**Stepwise mutation of a nanobody against CutA**

The target was the bacterial divalent-cation tolerance protein CutA.

Target sequence: MIIIKTTSDSHKAIKLIANTLLNKRYAACVNIIPRIRSKYIWEGRIVESRESVLLIKTVAKMEKKVYTTIKKLHNYDVPEITTIETSNVDTDYLNWINESLKTGK

Starting nanobody, the first reference: QVQLVESGGGLVQAGGSLRLSCAASGFTIKGEISAWYRQAPGKEREWVAAILGDDSNIKYADSVKGRFTISRDNAKNTVYLQMNSLKPEDTAVYYCYVISDDDYWGQGTQVTVSA

Co-folded model of the target and the binder:
Amino acid sequence: MIIIKTTSDSHKAIKLIANTLLNKRYAACVNIIPRIRSKYIWEGRIVESRESVLLIKTVAKMEKKVYTTIKKLHNYDVPEITTIETSNVDTDYLNWINESLKTGK
Amino acid sequence: QVQLVESGGGLVQAGGSLRLSCAASGFTIKGEISAWYRQAPGKEREWVAAILGDDSNIKYADSVKGRFTISRDNAKNTVYLQMNSLKPEDTAVYYCYVISDDDYWGQGTQVTVSA
Repeated sequence: MIIIKTTSDSHKAIKLIANTLLNKRYAACVNIIPRIRSKYIWEGRIVESRESVLLIKTVAKMEKKVYTTIKKLHNYDVPEITTIETSNVDTDYLNWINESLKTGK
Repeated sequence: QVQLVESGGGLVQAGGSLRLSCAASGFTIKGEISAWYRQAPGKEREWVAAILGDDSNIKYADSVKGRFTISRDNAKNTVYLQMNSLKPEDTAVYYCYVISDDDYWGQGTQVTVSA
């Protein structure tokens, strides 16, 4: 399995992305971590913002579809979108992920 | 008590037009995210169009871009979907979805496009 991460200062945009991915079966599960503080360098200064993190649990074959969906719905012009590969996954959890991604019900 | 009520669905010939409405009550849609989803028989529910906060940030699915227009009348607390150049593959139940403090779904309105 893979985990795709994105962040936004709009919790509502994160919810829209999450709902779209789950309804389309591009993701089996998402985690939403609200009210994080992001620090980064912008124009030579350390700046801070409040964001939400979206963690998307899915499989490699869905990666392109997930990226396309995030880019289309995200409120940033250039959003953070990263893929985290897992070295190991519990077998029962992986089976659940695969079952959750089945379409055509 | 919050409700989203869709209307304006029906039967139309290919190439025709329909305008869907989604009237919100119990909360104000101004500044919220408003979206349309659709679900064809035997398929997953898919996103169609969205307004991401103010009326200047609008997004469309590729399959409807150029044919559908999402809009919002904040005075009437209503979201619209203008559907032009309709195709048989646009046949689905169309759902209104609004994100405010909570997520709200309408009950859906049927759109059927005959060849």

All structures were computed models, and whether a mutation helped, hurt or left binding unchanged was likewise judged by computation, not by experiment; residues are numbered sequentially along each chain.

1. The first mutant carried Y97V and D103G, both in CDR3, and was predicted to weaken binding relative to the starting design. In the reference, Tyr97 packed against target Leu16 and Asn19, while Asp103 formed a salt bridge with target Lys15. The mutant's placement was too uncertain to show what replaced these contacts. Loss of an aromatic ring and of a negative charge probably both mattered, but the pair cannot be separated. The starting design remained the reference.

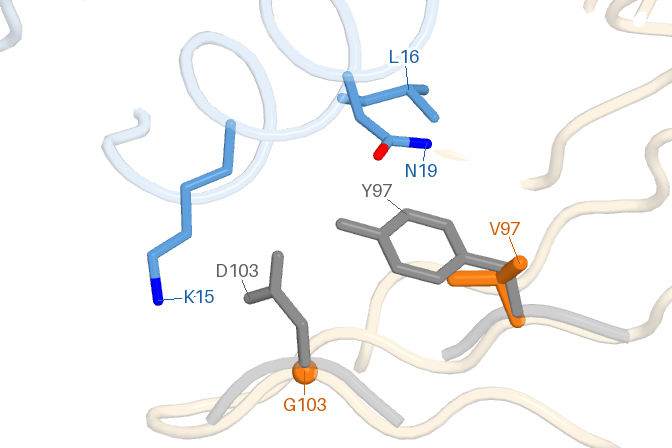
Close-up of Y97V and D103G laid onto the earlier design's pose, with the old side chains gray, the new ones orange and target residues Lys15, Leu16 and Asn19 blue. Here and below, any dashes link polar atoms that lie close in one sampled model; only those that persist from model to model count as bonds in the text.

2. The second mutant carried S100Q in CDR3 and was predicted to be deleterious. Ser100 had made only slight contact with target Lys12, so little was there to lose. No reliable contacts could be read for Gln100. The larger side chain may have been harder to accommodate, although the contacts do not establish this. The reference was unchanged.

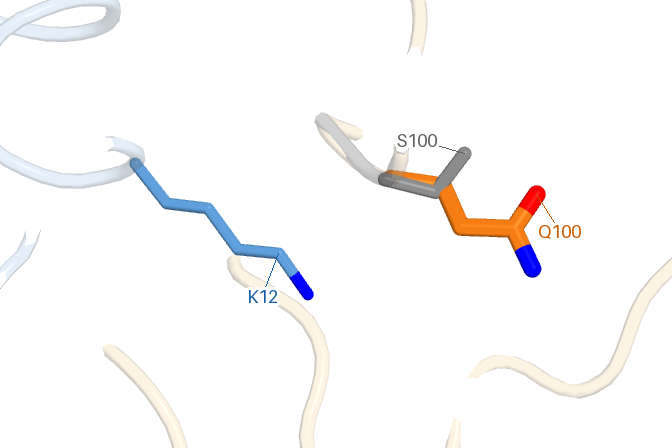
Close-up of S100Q near target residue Lys12.

3. The next mutant combined E32Q in CDR1 with K59F in CDR2, and was expected to hurt binding. Glu32 had formed a salt bridge with target Lys12, whereas Lys59 had only grazed target Lys72 and His74. The mutant's pose was not dependable at either position. Glutamine is uncharged and cannot form the salt bridge, which may account for part of the loss; the share due to Phe59 is unknown. The starting design was kept.

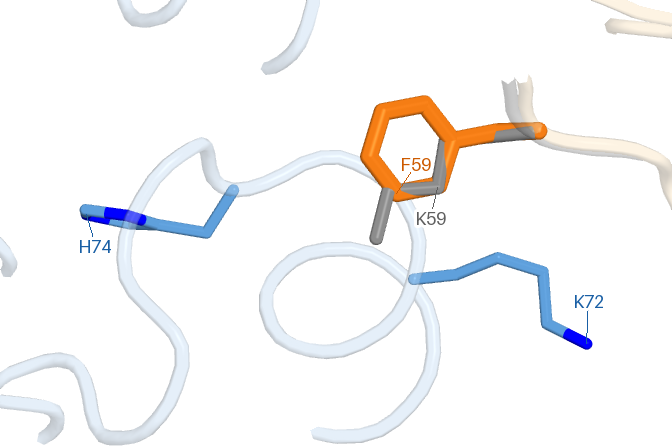
Close-up of K59F laid onto the earlier design's pose, with target residues Lys72 and His74.

4. The G53E mutant, altered in CDR2, was predicted to strengthen binding by a large margin, and it became the new reference. Gly53 had no steady contact with the target. Glu53 hydrogen-bonded to target Ser10 and packed against Lys12, where its negative charge probably suited the lysine. Nearby, the Gly31 backbone hydrogen-bonded to Lys12, Leu52 packed against Asn75, and the Lys59 side chain hydrogen-bonded to the backbone of His74.

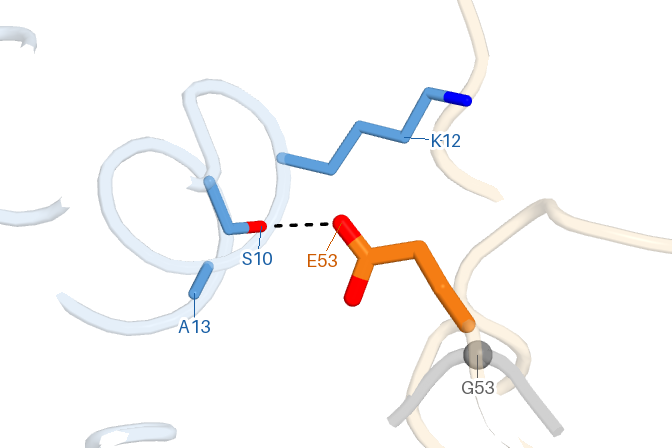
Close-up of G53E with target residues Ser10, Lys12 and Ala13.

5. With Glu53 in place, Y97I and D103W were introduced together in CDR3, and the mutant was predicted to be strongly deleterious. The residues replaced were again Tyr97, packed on target Leu16 and Asn19, and Asp103, paired with target Lys15. The new contacts could not be assigned with confidence. Tryptophan supplies bulk but no negative charge for Lys15, a likely contributor, though Ile97 may have contributed too. The G53E design remained the reference.

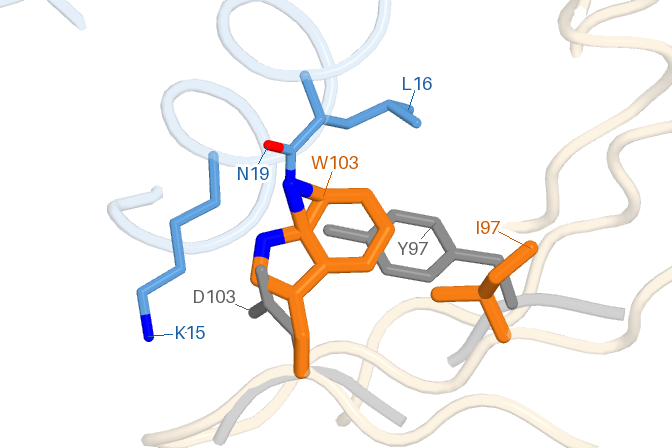
Close-up of D103W and Y97I with target residues Lys15, Leu16 and Asn19.

6. The mutation E53D, in CDR2, was predicted to diminish binding greatly. Glu53 had hydrogen-bonded to target Ser10 and packed on Lys12; no trustworthy placement was obtained for Asp53. Aspartate keeps the negative charge but is shorter, so side-chain length probably matters here as well as charge. Glu53 was retained in the reference.

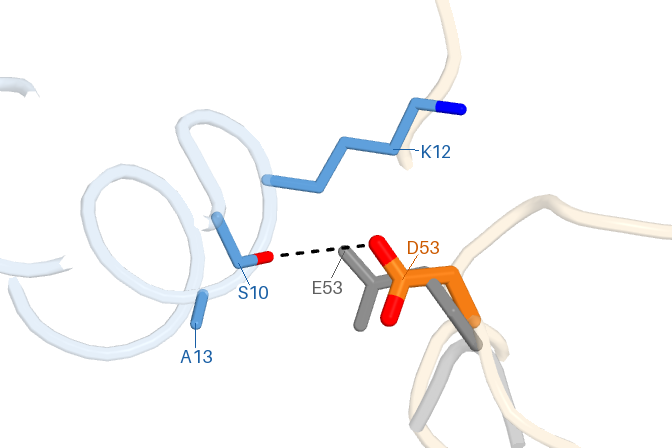
Close-up of E53D with target residues Ser10, Lys12 and Ala13.

7. The mutant with E32D in CDR1 and D101K in CDR3 was predicted to boost binding, and both mutations were carried into the new reference. Asp32 preserved the salt bridge that Glu32 had made with target Lys12. At position 101, a hydrogen bond from the binder backbone to target Lys15 gave way to a slight contact. These changes do not explain the gain, particularly as Lys101 and Lys15 carry like charges, and neither mutation can be credited alone.

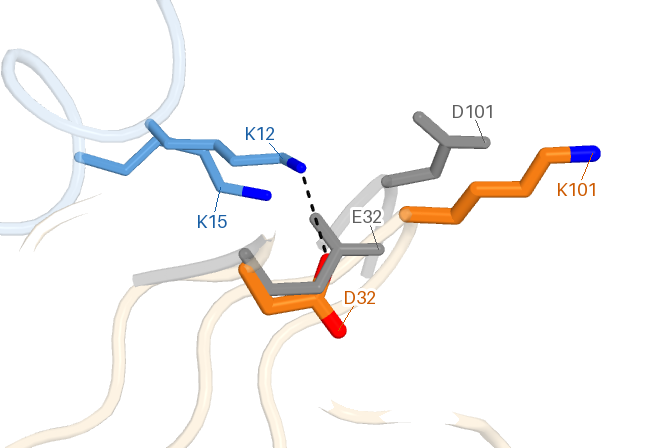
Close-up of E32D and D101K with target residues Lys12 and Lys15.

8. The mutation L52N, in CDR2, was predicted to be severely deleterious. Leu52 had packed against target Asn75, whereas Asn52 held no steady contact. Lys59 exchanged its hydrogen bond to the backbone of target His74 for one to that of Lys72, and also packed on Leu73, but this evidently did not compensate. The probable cause was the replacement of a hydrophobic side chain by a polar one. The reference stayed as it was.

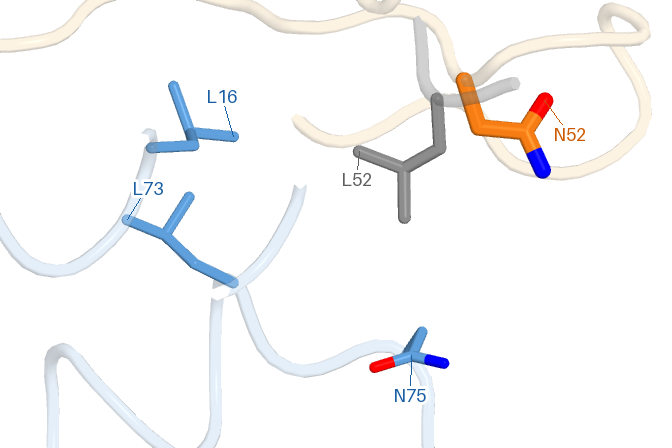
Close-up of L52N with target residues Leu16, Leu73 and Asn75.

9. The D103Y mutant, altered in CDR3, was expected to bind far less well than the reference. Asp103 had formed a salt bridge with target Lys15, and no reliable pose was found for Tyr103. As this mutation was made alone, it points to the position directly: an uncharged tyrosine cannot replace the salt bridge, which is the likely reason for the loss. Asp103 was kept.

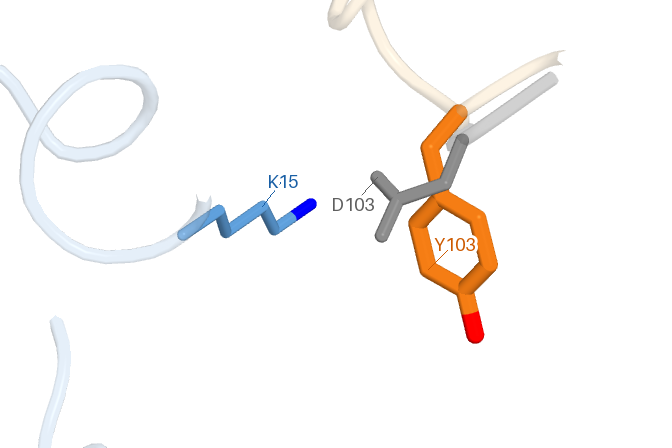
Close-up of D103Y with target residue Lys15.

10. The mutation L52H, in CDR2, was predicted to weaken binding markedly. In place of Leu52 packing on target Asn75, His52 made only light contact with Ala13, Leu16, Leu73 and Asn75. The hydrogen bond from Lys59 to the backbone of His74 was also lost. Histidine is more polar than leucine and was probably less suited to a site bordered by Ala13, Leu16 and Leu73. Leu52 remained in the reference.

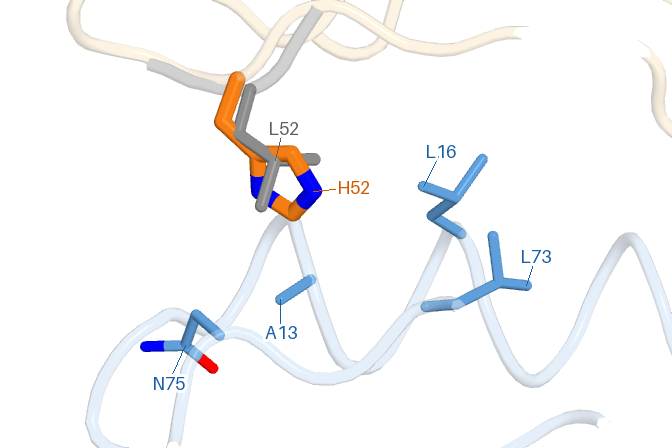
Close-up of L52H with target residues Ala13, Leu16, Leu73 and Asn75.

11. The mutant carrying I33F in CDR1 and Y97I in CDR3 was predicted to be highly deleterious. Phe33 kept the packing of Ile33 on target Lys12 and Ala13 and added Leu16, but Ile97 retained only a faint contact with Asn19, where Tyr97 had packed. The hydrogen bond from Glu53 to Ser10 and the packing of Leu52 on Asn75 also disappeared. New contacts by Tyr37, Lys59 and the Ser100 backbone did not offset the losses. The smaller, non-aromatic Ile97 may have been one cause, but the effect of Phe33 was not isolated. The reference did not change.

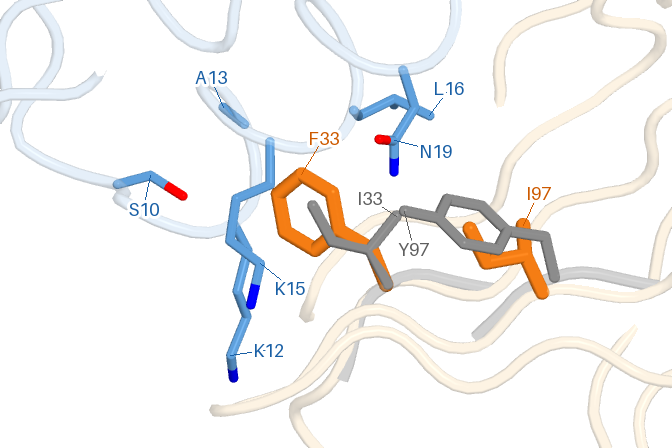
Close-up of I33F and Y97I with target residues Ser10, Lys12, Ala13, Lys15, Leu16 and Asn19.

12. The E53S mutant, again altered in CDR2, was predicted to bind less well than the reference. The hydrogen bond from Glu53 to target Ser10 was gone, and its packing on Lys12 was reduced to a marginal contact by Ser53. Serine is both shorter than glutamate and uncharged, which plausibly explains the loss. Glu53 was again retained.

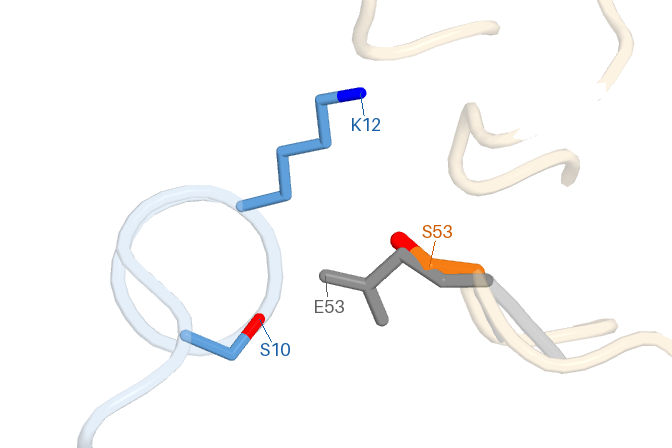
Close-up of E53S with target residues Ser10 and Lys12.

13. The mutation L52M, in CDR2, was predicted to be beneficial, and Met52 entered the reference. Leu52 had packed on target Asn75; Met52 instead packed on Ala13 and Leu16. Lys59 gained a hydrogen bond to the backbone of Lys72 and packing on Leu73. Methionine is hydrophobic, like the residue it replaced, and probably suited these nonpolar neighbors.

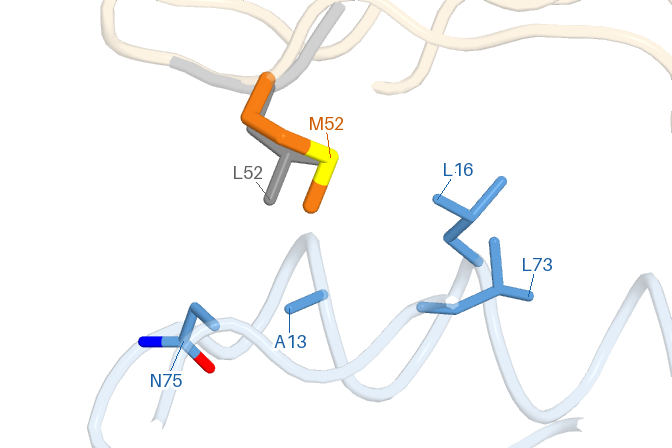
Close-up of L52M with target residues Ala13, Leu16, Leu73 and Asn75.

14. The mutant combining K59P in CDR2 with S100E in CDR3 was predicted to diminish binding greatly. In the reference, the Lys59 side chain hydrogen-bonded to the backbones of target Lys72 and His74 and packed on Leu73, while Ser100 lightly touched Lys12. The mutant's pose was too uncertain for its contacts to be read. Proline has no side-chain group that could replace the hydrogen bonds of lysine, a probable part of the loss; the contribution of Glu100 remains unresolved. Neither mutation was carried forward.

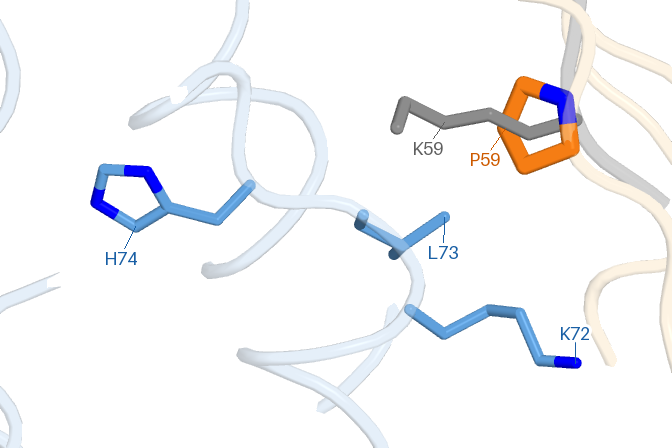
Close-up of K59P with target residues Lys72, Leu73 and His74.

15. The mutation I99S, in CDR3, was predicted to strengthen binding, and the mutant became the reference. Ile99 had packed on target Lys12, Lys15 and Leu16. Ser99 packed on Lys12 alone, but its side chain also hydrogen-bonded to the Lys12 backbone, a polar contact that isoleucine cannot make and a plausible source of the gain. Around it, Tyr97 gained a hydrogen bond to Asn19 while Tyr37 lost one, Tyr37 packed on Leu16, and the Ser100 backbone hydrogen-bonded to Lys15.

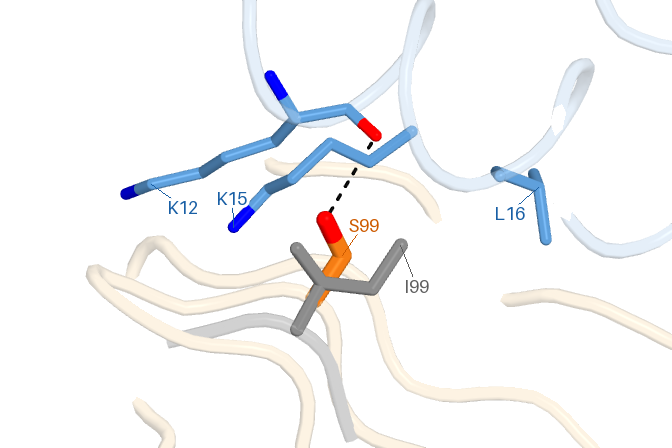
Close-up of I99S with target residues Lys12, Lys15 and Leu16.

16. The S100M mutant, altered in CDR3, was predicted to be deleterious. The hydrogen bond from the backbone of residue 100 to target Lys15 was present both before and after the mutation, so the contacts do not explain the result. The greater bulk of methionine may have been unfavorable, but this is only a suggestion. Ser100 was kept in the reference.

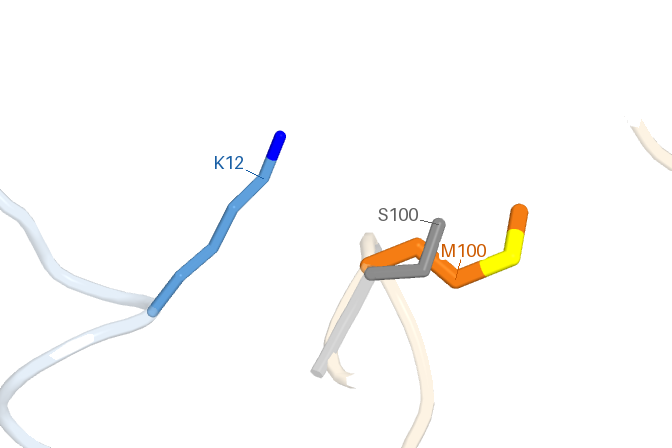
Close-up of S100M with target residue Lys12.

17. The mutation K59Y, in CDR2, was expected to hurt binding severely. Lys59 had hydrogen-bonded to the backbones of target Lys72 and His74 and packed on Leu73. Tyr59 made only loose contact with Lys72, Leu73, His74 and Asn75. The aromatic side chain thus did not reproduce the contacts of the long, charged lysine, the likely reason for the loss. Lys59 was retained.

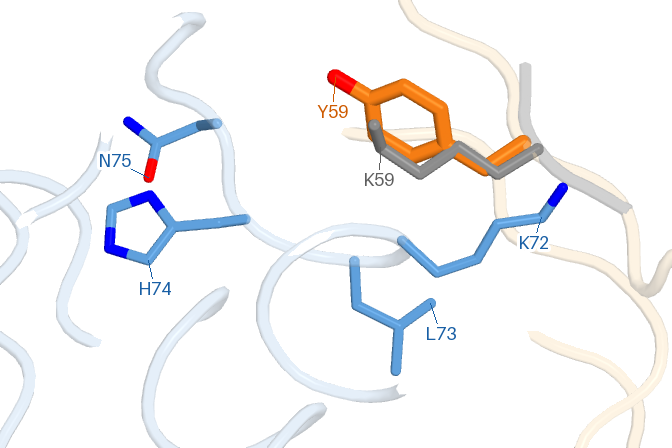
Close-up of K59Y with target residues Lys72, Leu73, His74 and Asn75.

18. The mutant with Y97L and S99D, both in CDR3, was predicted to be strongly deleterious. Tyr97 had packed on target Leu16 and Asn19 and hydrogen-bonded to Asn19; Ser99 had packed on Lys12 and hydrogen-bonded to its backbone. No dependable pose showed what followed. Leucine offers neither the aromatic ring nor the hydroxyl group of tyrosine, which may explain some of the loss. Whether Asp99 helped or hurt cannot be determined from the pair. The reference was unchanged.

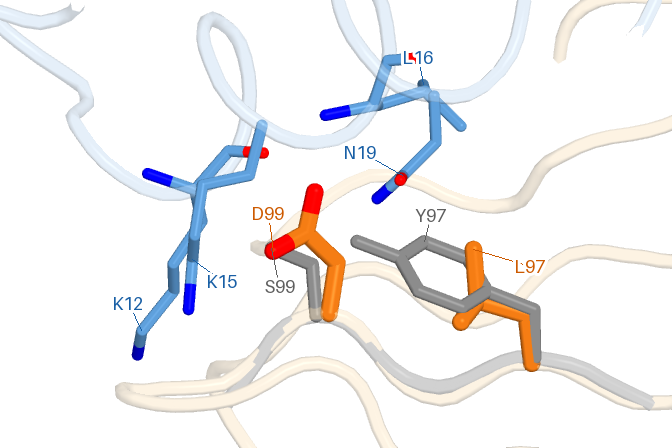
Close-up of S99D and Y97L laid onto the earlier design's pose, with target residues Lys12, Lys15, Leu16 and Asn19.

19. The mutation Y97H, in CDR3, was predicted to weaken binding. His97 kept the hydrogen bond to target Asn19 but lost the packing of Tyr97 on Leu16 and Asn19, and Tyr37 no longer packed on Leu16. The smaller ring of histidine probably covered this surface less well, so the hydrogen bond alone did not appear sufficient. The reference kept Tyr97.

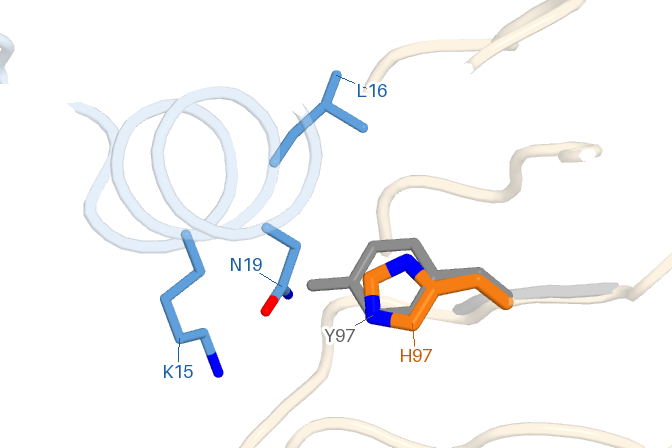
Close-up of Y97H with target residues Lys15, Leu16 and Asn19.

The overall best design was therefore the I99S mutant, which combined E32D, L52M, G53E, I99S and D101K and was predicted to bind far better than the starting nanobody.

Final sequence: QVQLVESGGGLVQAGGSLRLSCAASGFTIKGDISAWYRQAPGKEREWVAAIMEDDSNIKYADSVKGRFTISRDNAKNTVYLQMNSLKPEDTAVYYCYVSSKDDYWGQGTQVTVSA

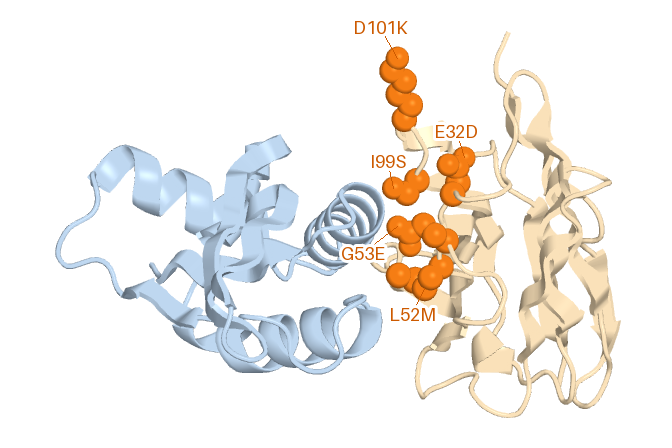
The whole final complex, with the target pale blue, the binder pale orange and the side chains that differ from the start shown as orange spheres.

Taken together, the predictions favor a binder that matches acidic side chains to the target's lysines and places hydrophobic and aromatic groups between them. Asp103 should stay acidic to pair with Lys15: every replacement was unfavorable, including tyrosine alone. Position 32 appears to need an acid facing Lys12, with aspartate acceptable, although both of its mutations were tested in pairs. Position 53 favors glutamate specifically, since neither the shorter aspartate nor serine sufficed.

Position 52 favors a hydrophobic side chain, methionine over leucine, and disfavors asparagine and histidine. Position 97 favors tyrosine, which both packs on Leu16 and Asn19 and hydrogen-bonds to Asn19; histidine alone was unfavorable, and the aliphatic replacements failed only in combinations. Lysine is favored at position 59, where its side chain reaches the backbones of Lys72 and His74; tyrosine alone was strongly unfavorable.

In CDR3, serine is favored over isoleucine at position 99, and the small Ser100 is best left in place, although the reason is uncertain. Lys101 is acceptable alongside Asp32, but its own contribution is unknown. The framework also contributes to the modelled interface, notably through Glu46 with Lys24, Asp62 with Lys72 and Trp47 packed on Thr20, Lys72 and Leu73. These residues were never varied, so keeping them is a precaution, not a tested lesson. The changes to avoid are those that remove the acids facing Lys12 and Lys15, put polar groups at position 52, or replace Lys59.